Minibinder design against a bacterial phosphate transport regulator

The target, a bacterial phosphate transport regulator: MKFHLLPRNEDFFGLFVEVANRAHTASGHLYELFAGDGSRRPYWVEQIKRLEHEADGLTHEVVTRLDRTFITPIDREDIHLLSSDLDDVIDRIDAIARRAEIFRLQKAPKGVCELCDVLRQITAEIATAMSKLQAKDHIIDHCIEAKRLEEVGDAIYHAMLGKLFDEERDPIALIKWKEIYDKLEAAIDETEDVANDLESIVLKNA

The starting binder, 67 residues long: GRAKRQRHLRQILDIGERQLESDEPLLYKVTALVVIIGREIPRATPDNRPRAERIHAELIALERRLQ

Predicted complex (target, then binder):
Amino acid sequence: MKFHLLPRNEDFFGLFVEVANRAHTASGHLYELFAGDGSRRPYWVEQIKRLEHEADGLTHEVVTRLDRTFITPIDREDIHLLSSDLDDVIDRIDAIARRAEIFRLQKAPKGVCELCDVLRQITAEIATAMSKLQAKDHIIDHCIEAKRLEEVGDAIYHAMLGKLFDEERDPIALIKWKEIYDKLEAAIDETEDVANDLESIVLKNA
Amino acid sequence: GRAKRQRHLRQILDIGERQLESDEPLLYKVTALVVIIGREIPRATPDNRPRAERIHAELIALERRLQ
Repeated sequence: MKFHLLPRNEDFFGLFVEVANRAHTASGHLYELFAGDGSRRPYWVEQIKRLEHEADGLTHEVVTRLDRTFITPIDREDIHLLSSDLDDVIDRIDAIARRAEIFRLQKAPKGVCELCDVLRQITAEIATAMSKLQAKDHIIDHCIEAKRLEEVGDAIYHAMLGKLFDEERDPIALIKWKEIYDKLEAAIDETEDVANDLESIVLKNA
Repeated sequence: GRAKRQRHLRQILDIGERQLESDEPLLYKVTALVVIIGREIPRATPDNRPRAERIHAELIALERRLQ
């Protein structure tokens, strides 16, 4: 039998897990948004929007609980920073989805799906690390993998941006896809902030 | 981004220095710092790299003493 008299500070870690899982799910939906022929794009945009709204509500709950909690399991500043940086990941995913809808984009270049898959893998590592944060169990390995994947994404971004400029002959399409590439790279880069927050938390609270 | 990465590296190096100056350094923290700093050195700017390399080497030596 597990004791269910856990301290309320466990609720912070549960909230982080819920936001991280939604960011991971949203990144998967973003992949589907670009992998298809566009006919289902409004559906995927709506699913990502719902996840972002839920994550925003969970992030607000973190702030509300901080106001009510005198003793926190980790520094209040770190709780604020982690929750903010994590929420920014899914906010960026939502922004990409909305931009794709506005541009009425056609079939995505292969590099767009490749970057979405990198983002999906990174958010999976972050979600796993987040689930282990309370116990501080092997988190650093997941942060290292997230950062390795960020470097993979950076390499794909530069290669595919170059290919886009070499091969895309419609300057309007070029501008639209360049913006999508730039936003995907920014979302991947944002995940490094989350990994850094986790590293700092682990090192400070050992 | 790049600026945030270098700021994070400086924060990690500060933590590493505190372990090196400690009367009771913690093996698990030292081990984590060795890994983290080692990975960051290739990406470090000229401003940060010499400090990172020095602290990394000292932490490796400290890790060995604690094992």

The site is mostly helical. It combines a hydrophobic stretch (target Ile140, Ile144, Val202, Leu203 and Ala206) with an acidic patch (Glu150, Glu151, Asp189, Glu192 and Asp193), along with Lys147, Asn196 and Glu199. The starting binder meets the acids with Lys4 and Arg5 from its first helix and Arg39 and Arg43 from its second, while its Ile15, Tyr28, Leu33, Val35 and Ile36 cover the hydrophobic stretch.

All structures and binding effects here are computed predictions, not measurements. Each round makes replacements in the binder and compares the result with the current lead, initially the starting design.

Taken alone, the p.Leu33Phe variant of round 1 may well bind as tightly as the current lead, by prediction. Leucine and phenylalanine both rest against target Leu203 from the second helix. Binder Ile12 gains contact with Leu203 and Ile15 with target Lys204, while binder Lys29 stops packing against Leu203. The patch seems to accept a larger hydrophobic group without rewarding it, and Leu33 stays.

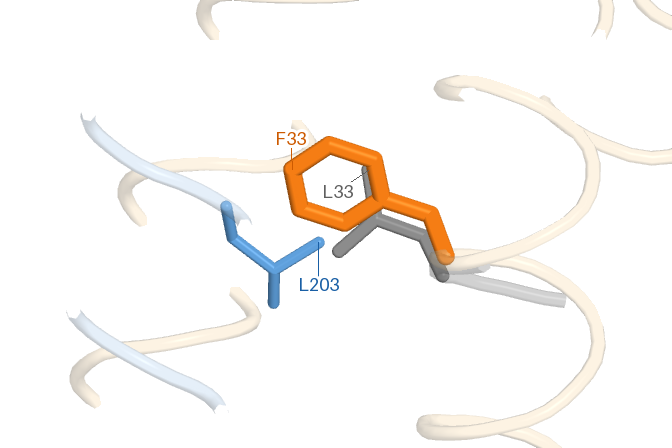
The p.Leu33Phe replacement beside target Leu203, with the old side chain gray, the new one orange and target residues blue. Here and below, any dashes link polar atoms that lie close in one sampled model; the text counts only contacts that most of the models share.

In round 2, I'd call p.Leu26Asn a big winner for predicted binding. This loop position only grazes target Ala206 with either side chain, so the contacts do not explain the gain. Asparagine may better suit the loop leading into the second helix. Asn26 joins the current lead.

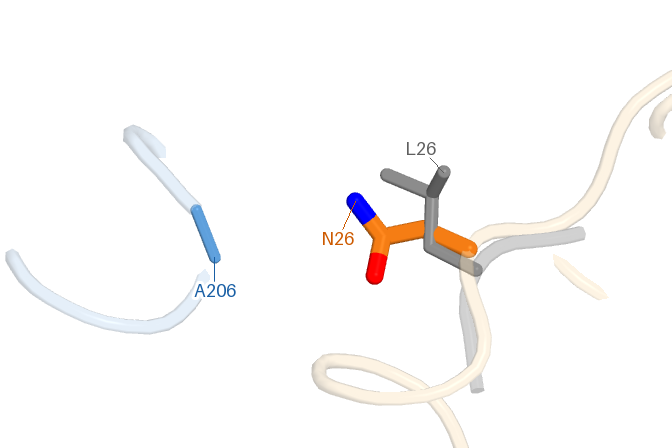
The p.Leu26Asn replacement near target Ala206.

Round 3's p.Thr31Ile is predicted to be highly detrimental to binding relative to the current lead. Thr31, in the second helix, has no lasting contact with the target, and the isoleucine variant cannot be placed on the target with confidence. No specific contact can be blamed, and Thr31 stays.

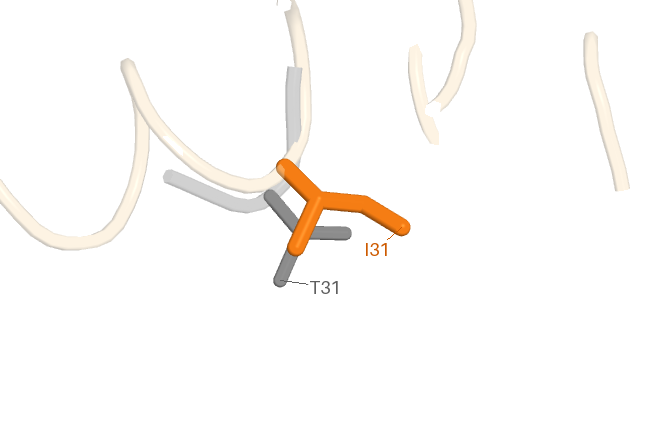
The p.Thr31Ile replacement, with no target residue close enough to draw.

Following p.Arg39Tyr in round 4, predicted affinity increases over the current lead. Arg39, in the second helix, lies against target Ile144 and Lys147 and forms a salt bridge with Glu151. Tyrosine keeps that packing, extends it to Arg148 and Glu151, and hydrogen-bonds to Glu151 and the Arg148 backbone. A ring with a polar tip plausibly fits this mixed surface better than a positive charge beside basic neighbors. Binder Arg5 picks up a salt bridge to Glu151 and Tyr28 a hydrogen bond to the target Lys136 backbone, although binder Arg43 loses its bridges to Glu150 and Glu192. Tyr39 is carried forward.

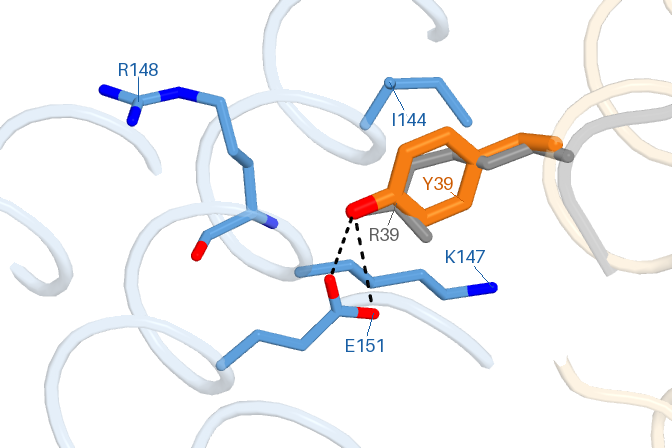
The p.Arg39Tyr replacement among target Ile144, Lys147, Arg148 and Glu151.

The round 5 variant, with p.Gly1Lys and p.Leu33Tyr, is expected to bind far less tightly than the current lead. At the binder's N-terminus, lysine trades a backbone hydrogen bond to target Asp189 for salt bridges with Glu150, Asp154 and Glu185. Tyr33 still meets target Leu203, but binder Ile15 loses that residue and Tyr28 loses target Val202. Extra charge pairs may be a poor exchange for hydrophobic packing, though the two effects cannot be separated. Neither replacement is kept.

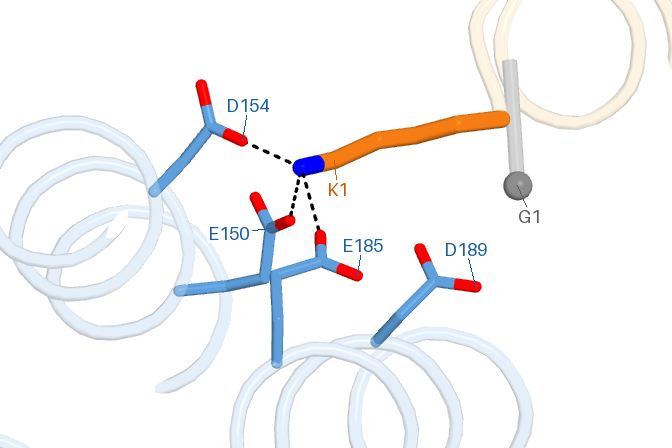
The p.Gly1Lys replacement with target Glu150, Asp154, Glu185 and Asp189.

I'd call round 6's pairing of p.Asn26Ser and p.Glu40Lys a loser for predicted binding. Serine gives up the loop's faint touch on target Ala206. In the second helix, the charge reversal swaps a salt bridge with target Lys147 for one with Glu199 and a hydrogen bond to Asn196. Binder Ile15 comes off Leu203, and Tyr28 loses its bond to Lys136. Either replacement could be responsible, and both are dropped.

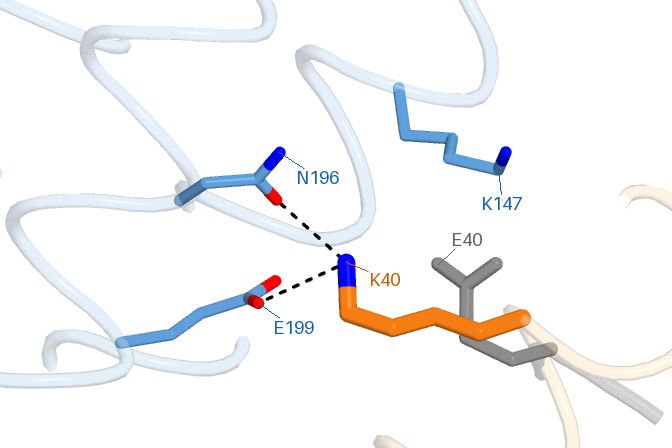
The p.Glu40Lys replacement with target Lys147, Asn196 and Glu199.

In round 7, p.Ala32Asp with p.Ile36Tyr is likely neutral for predicted binding. Both sit in the second helix. Asp32 presses on target Ile140, which alanine only brushes. Ile36 covers target Ile140, Glu199 and Leu203, whereas tyrosine lies on Ile144 and Glu199 and hydrogen-bonds to Lys147. Binder Gly1 and Lys4 gain contacts in the acidic patch, but Tyr28 loses target Lys136, Val202 and Ala206. Gains and losses appear to cancel, and the current lead stands.

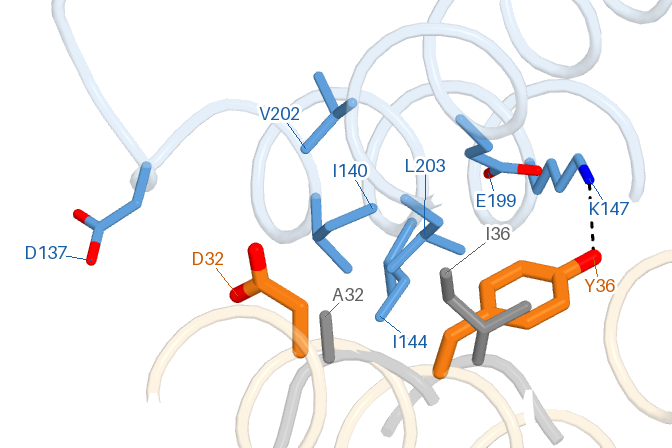
The p.Ile36Tyr and p.Ala32Asp replacements with target Ile140, Ile144, Lys147, Glu199, Leu203 and their neighbors.

With p.Arg5Glu and p.Lys29Gln in round 8, computed affinity decreases sharply from that of the current lead. Arg5, in the first helix, forms salt bridges with target Glu151 and Glu192; glutamate forfeits them and puts a negative charge beside Glu192. Gln29, in the second helix, keeps lysine's hydrogen bond to the target Leu203 backbone and its contact with Ala206, but no longer packs against Leu203. Repulsion is the more obvious suspect, though it is not tested alone. Both are discarded.

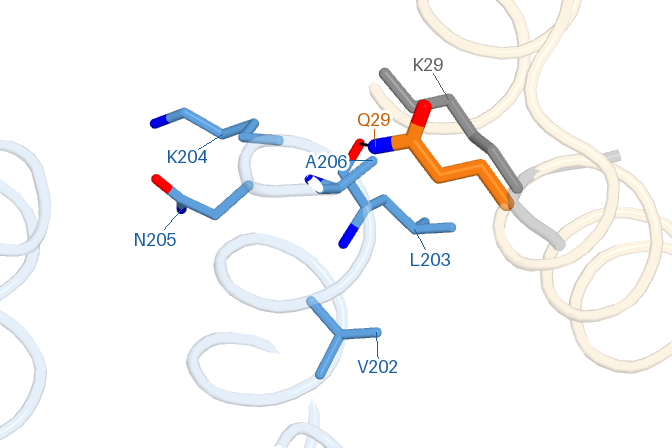
The p.Lys29Gln replacement beside target residues Val202 through Ala206.

The round 9 variant, combining p.His8Tyr and p.Asn26Leu, is predicted to bind much less tightly than the current lead. His8, in the first helix, hydrogen-bonds to target Asn196 and Glu199. The variant settles into a different pose, with Tyr8 against target Tyr157, Leu161 and Lys178 and Leu26 making no stable contact. Losing the histidine's bonds may matter, but restoring leucine also undoes round 2's large gain. Neither is retained.

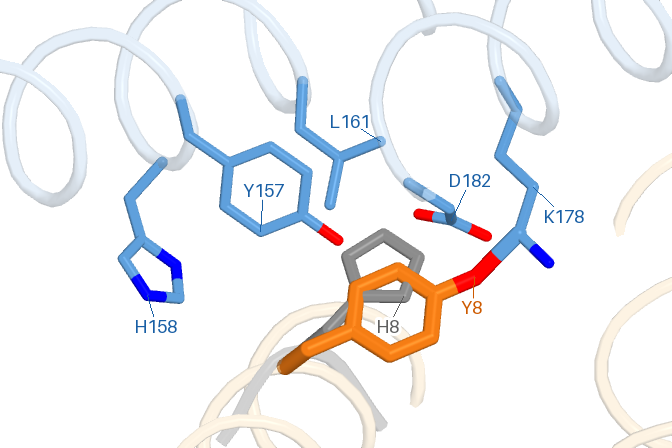
The p.His8Tyr replacement near target Tyr157, His158, Leu161, Lys178 and Asp182, with the old binder laid onto the new pose.

For round 10, I'd call p.Gly16Ala with p.Glu40Asn a winner for predicted binding. Position 16 has no consistent target contact before or after, and Asn40 gives up glutamate's salt bridge to target Lys147 without forming anything lasting. Binder Gly1 gains a backbone hydrogen bond to target Glu192, and Lys4 engages Asp189 and packs on Asp193, while Ile12 leaves Leu203. Alanine may steady the first helix, and removing an acid may ease the approach to an acidic surface, but neither can be credited alone. Both enter the current lead.

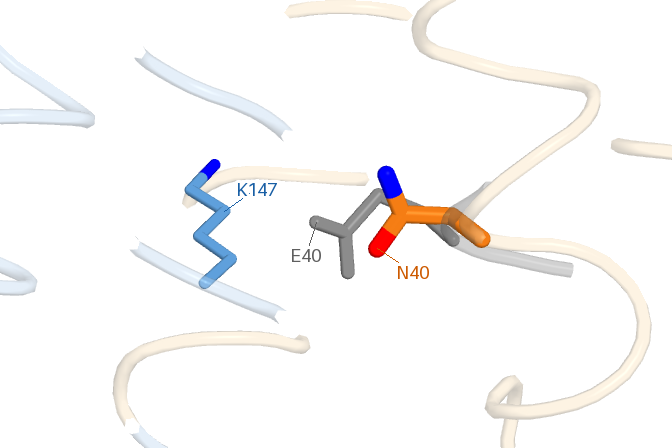
The p.Glu40Asn replacement near target Lys147.

Round 11's p.Thr31Ile with p.Gly38Glu is expected to be neutral for binding relative to the current lead. Neither second-helix position holds a contact with the target before or after, and binder Tyr28 loses its packing on target Val202. The contacts say little here, and the pair is not adopted.

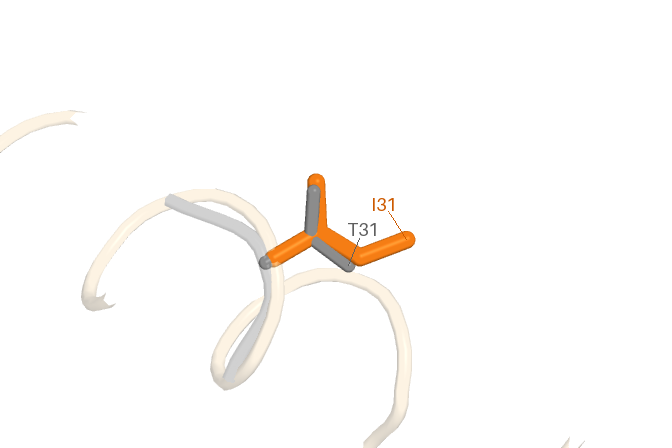
The p.Thr31Ile replacement, with no target residue within drawing range.

Predicted affinity decreases following p.Lys29Tyr and p.Val35Ile in round 12. Tyr29 adds contact with target Val202 and hydrogen-bonds to the backbone of Asn205 instead of Leu203. Val35 sits against target Ile140, but the larger isoleucine only skims Ile140 and Ile144, and binder Tyr28 loses target Ala206. Added bulk at either position may unseat the second helix. Lys29 and Val35 stay.

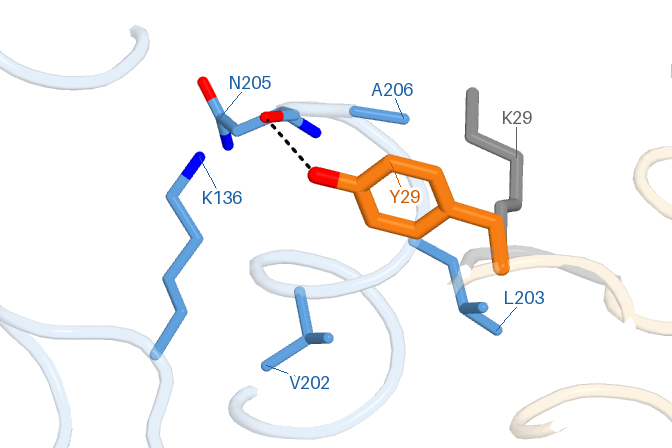
The p.Lys29Tyr replacement with target Lys136, Val202, Leu203, Asn205 and Ala206.

Taken alone in round 13, p.Thr31Ile may well bind less tightly than the current lead, according to the prediction. Position 31 again stays clear of the target, yet binder His8 loses its hydrogen bond to target Asn196 and Tyr28 its contact with Val202. The effect is presumably indirect, and comparison with round 11 suggests that Glu38 offsets it there. Thr31 remains.

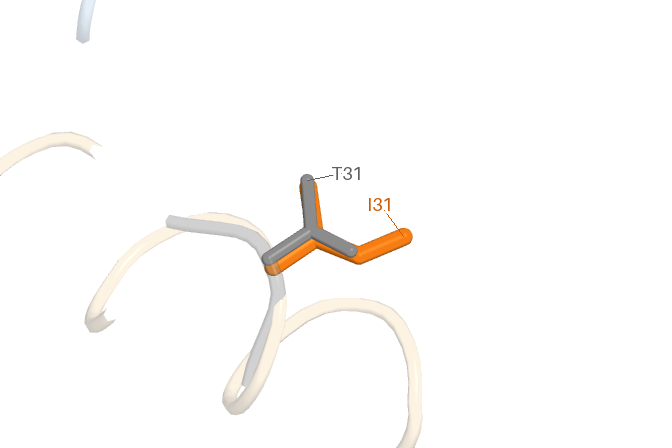
The p.Thr31Ile replacement, with no nearby target residue to show.

I'd call round 14's p.Ile15Val with p.Leu33Lys a heavy loser for predicted binding. Ile15 and Leu33 meet target Leu203 from different helices. The shorter valine no longer holds that contact, and the charged lysine scarcely makes it. Binder Ile12 moves onto Leu203, but hydrogen bonds from His8 to target Asn196 and from Lys29 to the Leu203 backbone disappear. Stripping the hydrophobic cover from Leu203 probably loosens the wider interface. Neither is kept.

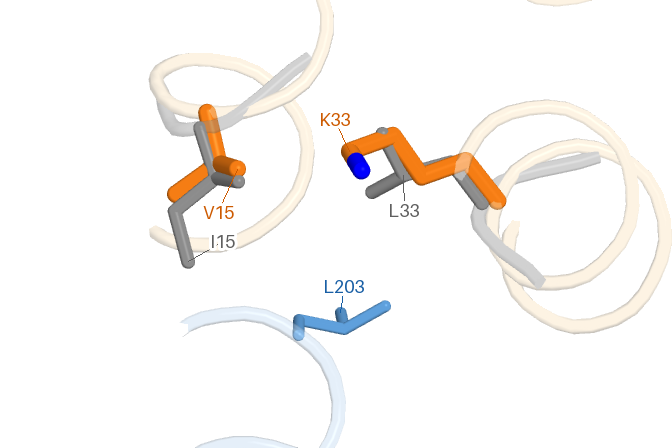
The p.Leu33Lys and p.Ile15Val replacements around target Leu203.

In round 15, p.Ala3Glu is predicted to be neutral for binding. Neither side chain at this first-helix position keeps contact with the target, which may be why an acid is tolerated. Ala3 stays.

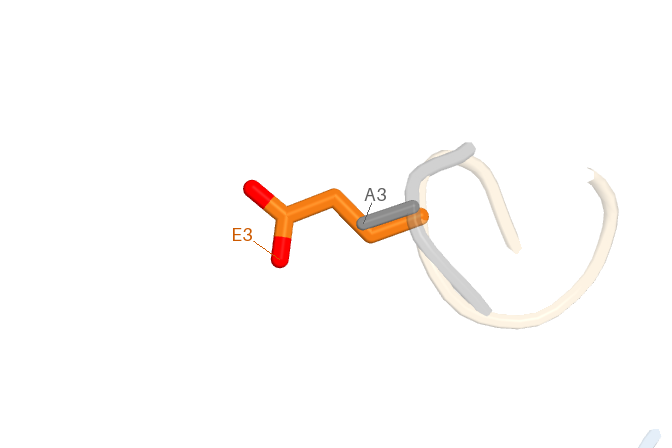
The p.Ala3Glu replacement, with no target residue near enough to include.

Following p.Ala32Arg in round 16, computed affinity decreases relative to the current lead. Alanine lightly touches target Ile140 and Leu203, while arginine packs on Ile140 and gains no salt bridge. A long, positive side chain seems ill suited to this hydrophobic spot, and Ala32 stays.

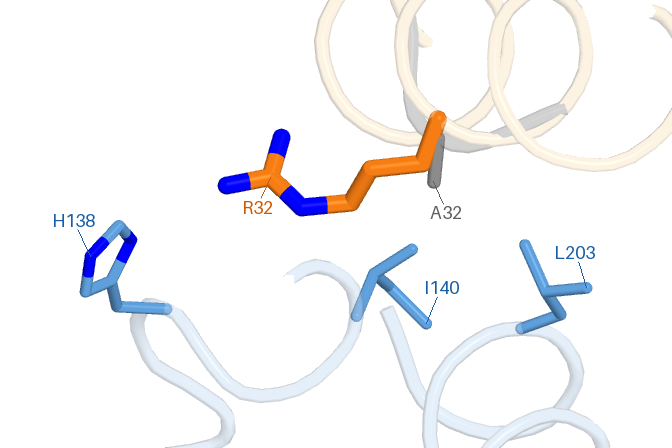
The p.Ala32Arg replacement with target His138, Ile140 and Leu203.

The best design overall is the one from round 10, carrying p.Gly16Ala, p.Leu26Asn, p.Arg39Tyr and p.Glu40Asn. It is predicted to bind far better than the starting design, with a confidently modelled interface.

Its sequence: GRAKRQRHLRQILDIAERQLESDEPNLYKVTALVVIIGYNIPRATPDNRPRAERIHAELIALERRLQ

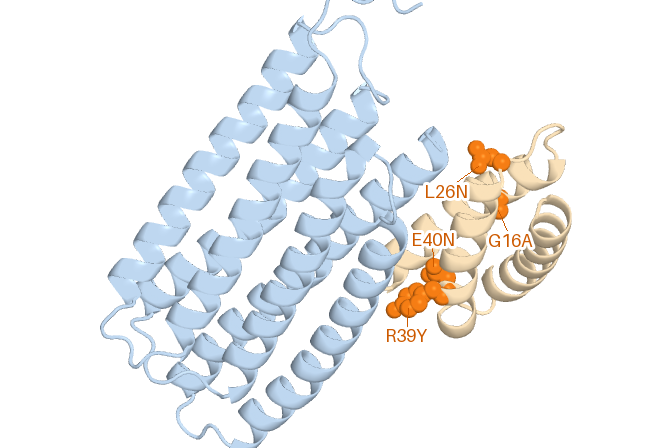
The final complex, with the target pale blue, the binder pale orange and side chains that differ from the start as orange spheres.

The predictions favor a binder that covers the target's hydrophobic stretch with nonpolar side chains: Ile15 and Leu33 on Leu203, Val35 and Ile36 on Ile140, and Tyr28 on Val202 and Ala206. They favor positive Lys4, Arg5 and Arg43 facing the acidic patch, and hydrogen bonds from binder His8 to target Asn196 and Glu199 and from binder Lys29 to the Leu203 backbone. Binder position 39 does better with tyrosine, which combines packing and hydrogen bonding. With little or no target contact, they also prefer Asn26 and the pairing of Ala16 with Asn40.

They disfavor leucine at binder position 26, isoleucine at 31 without Glu38, and arginine at 32. On the evidence of paired replacements only, they also argue against an acid at 5, shortened or charged side chains around target Leu203, and extra bulk at 29 and 35. Added salt bridges do not by themselves signal better predicted binding.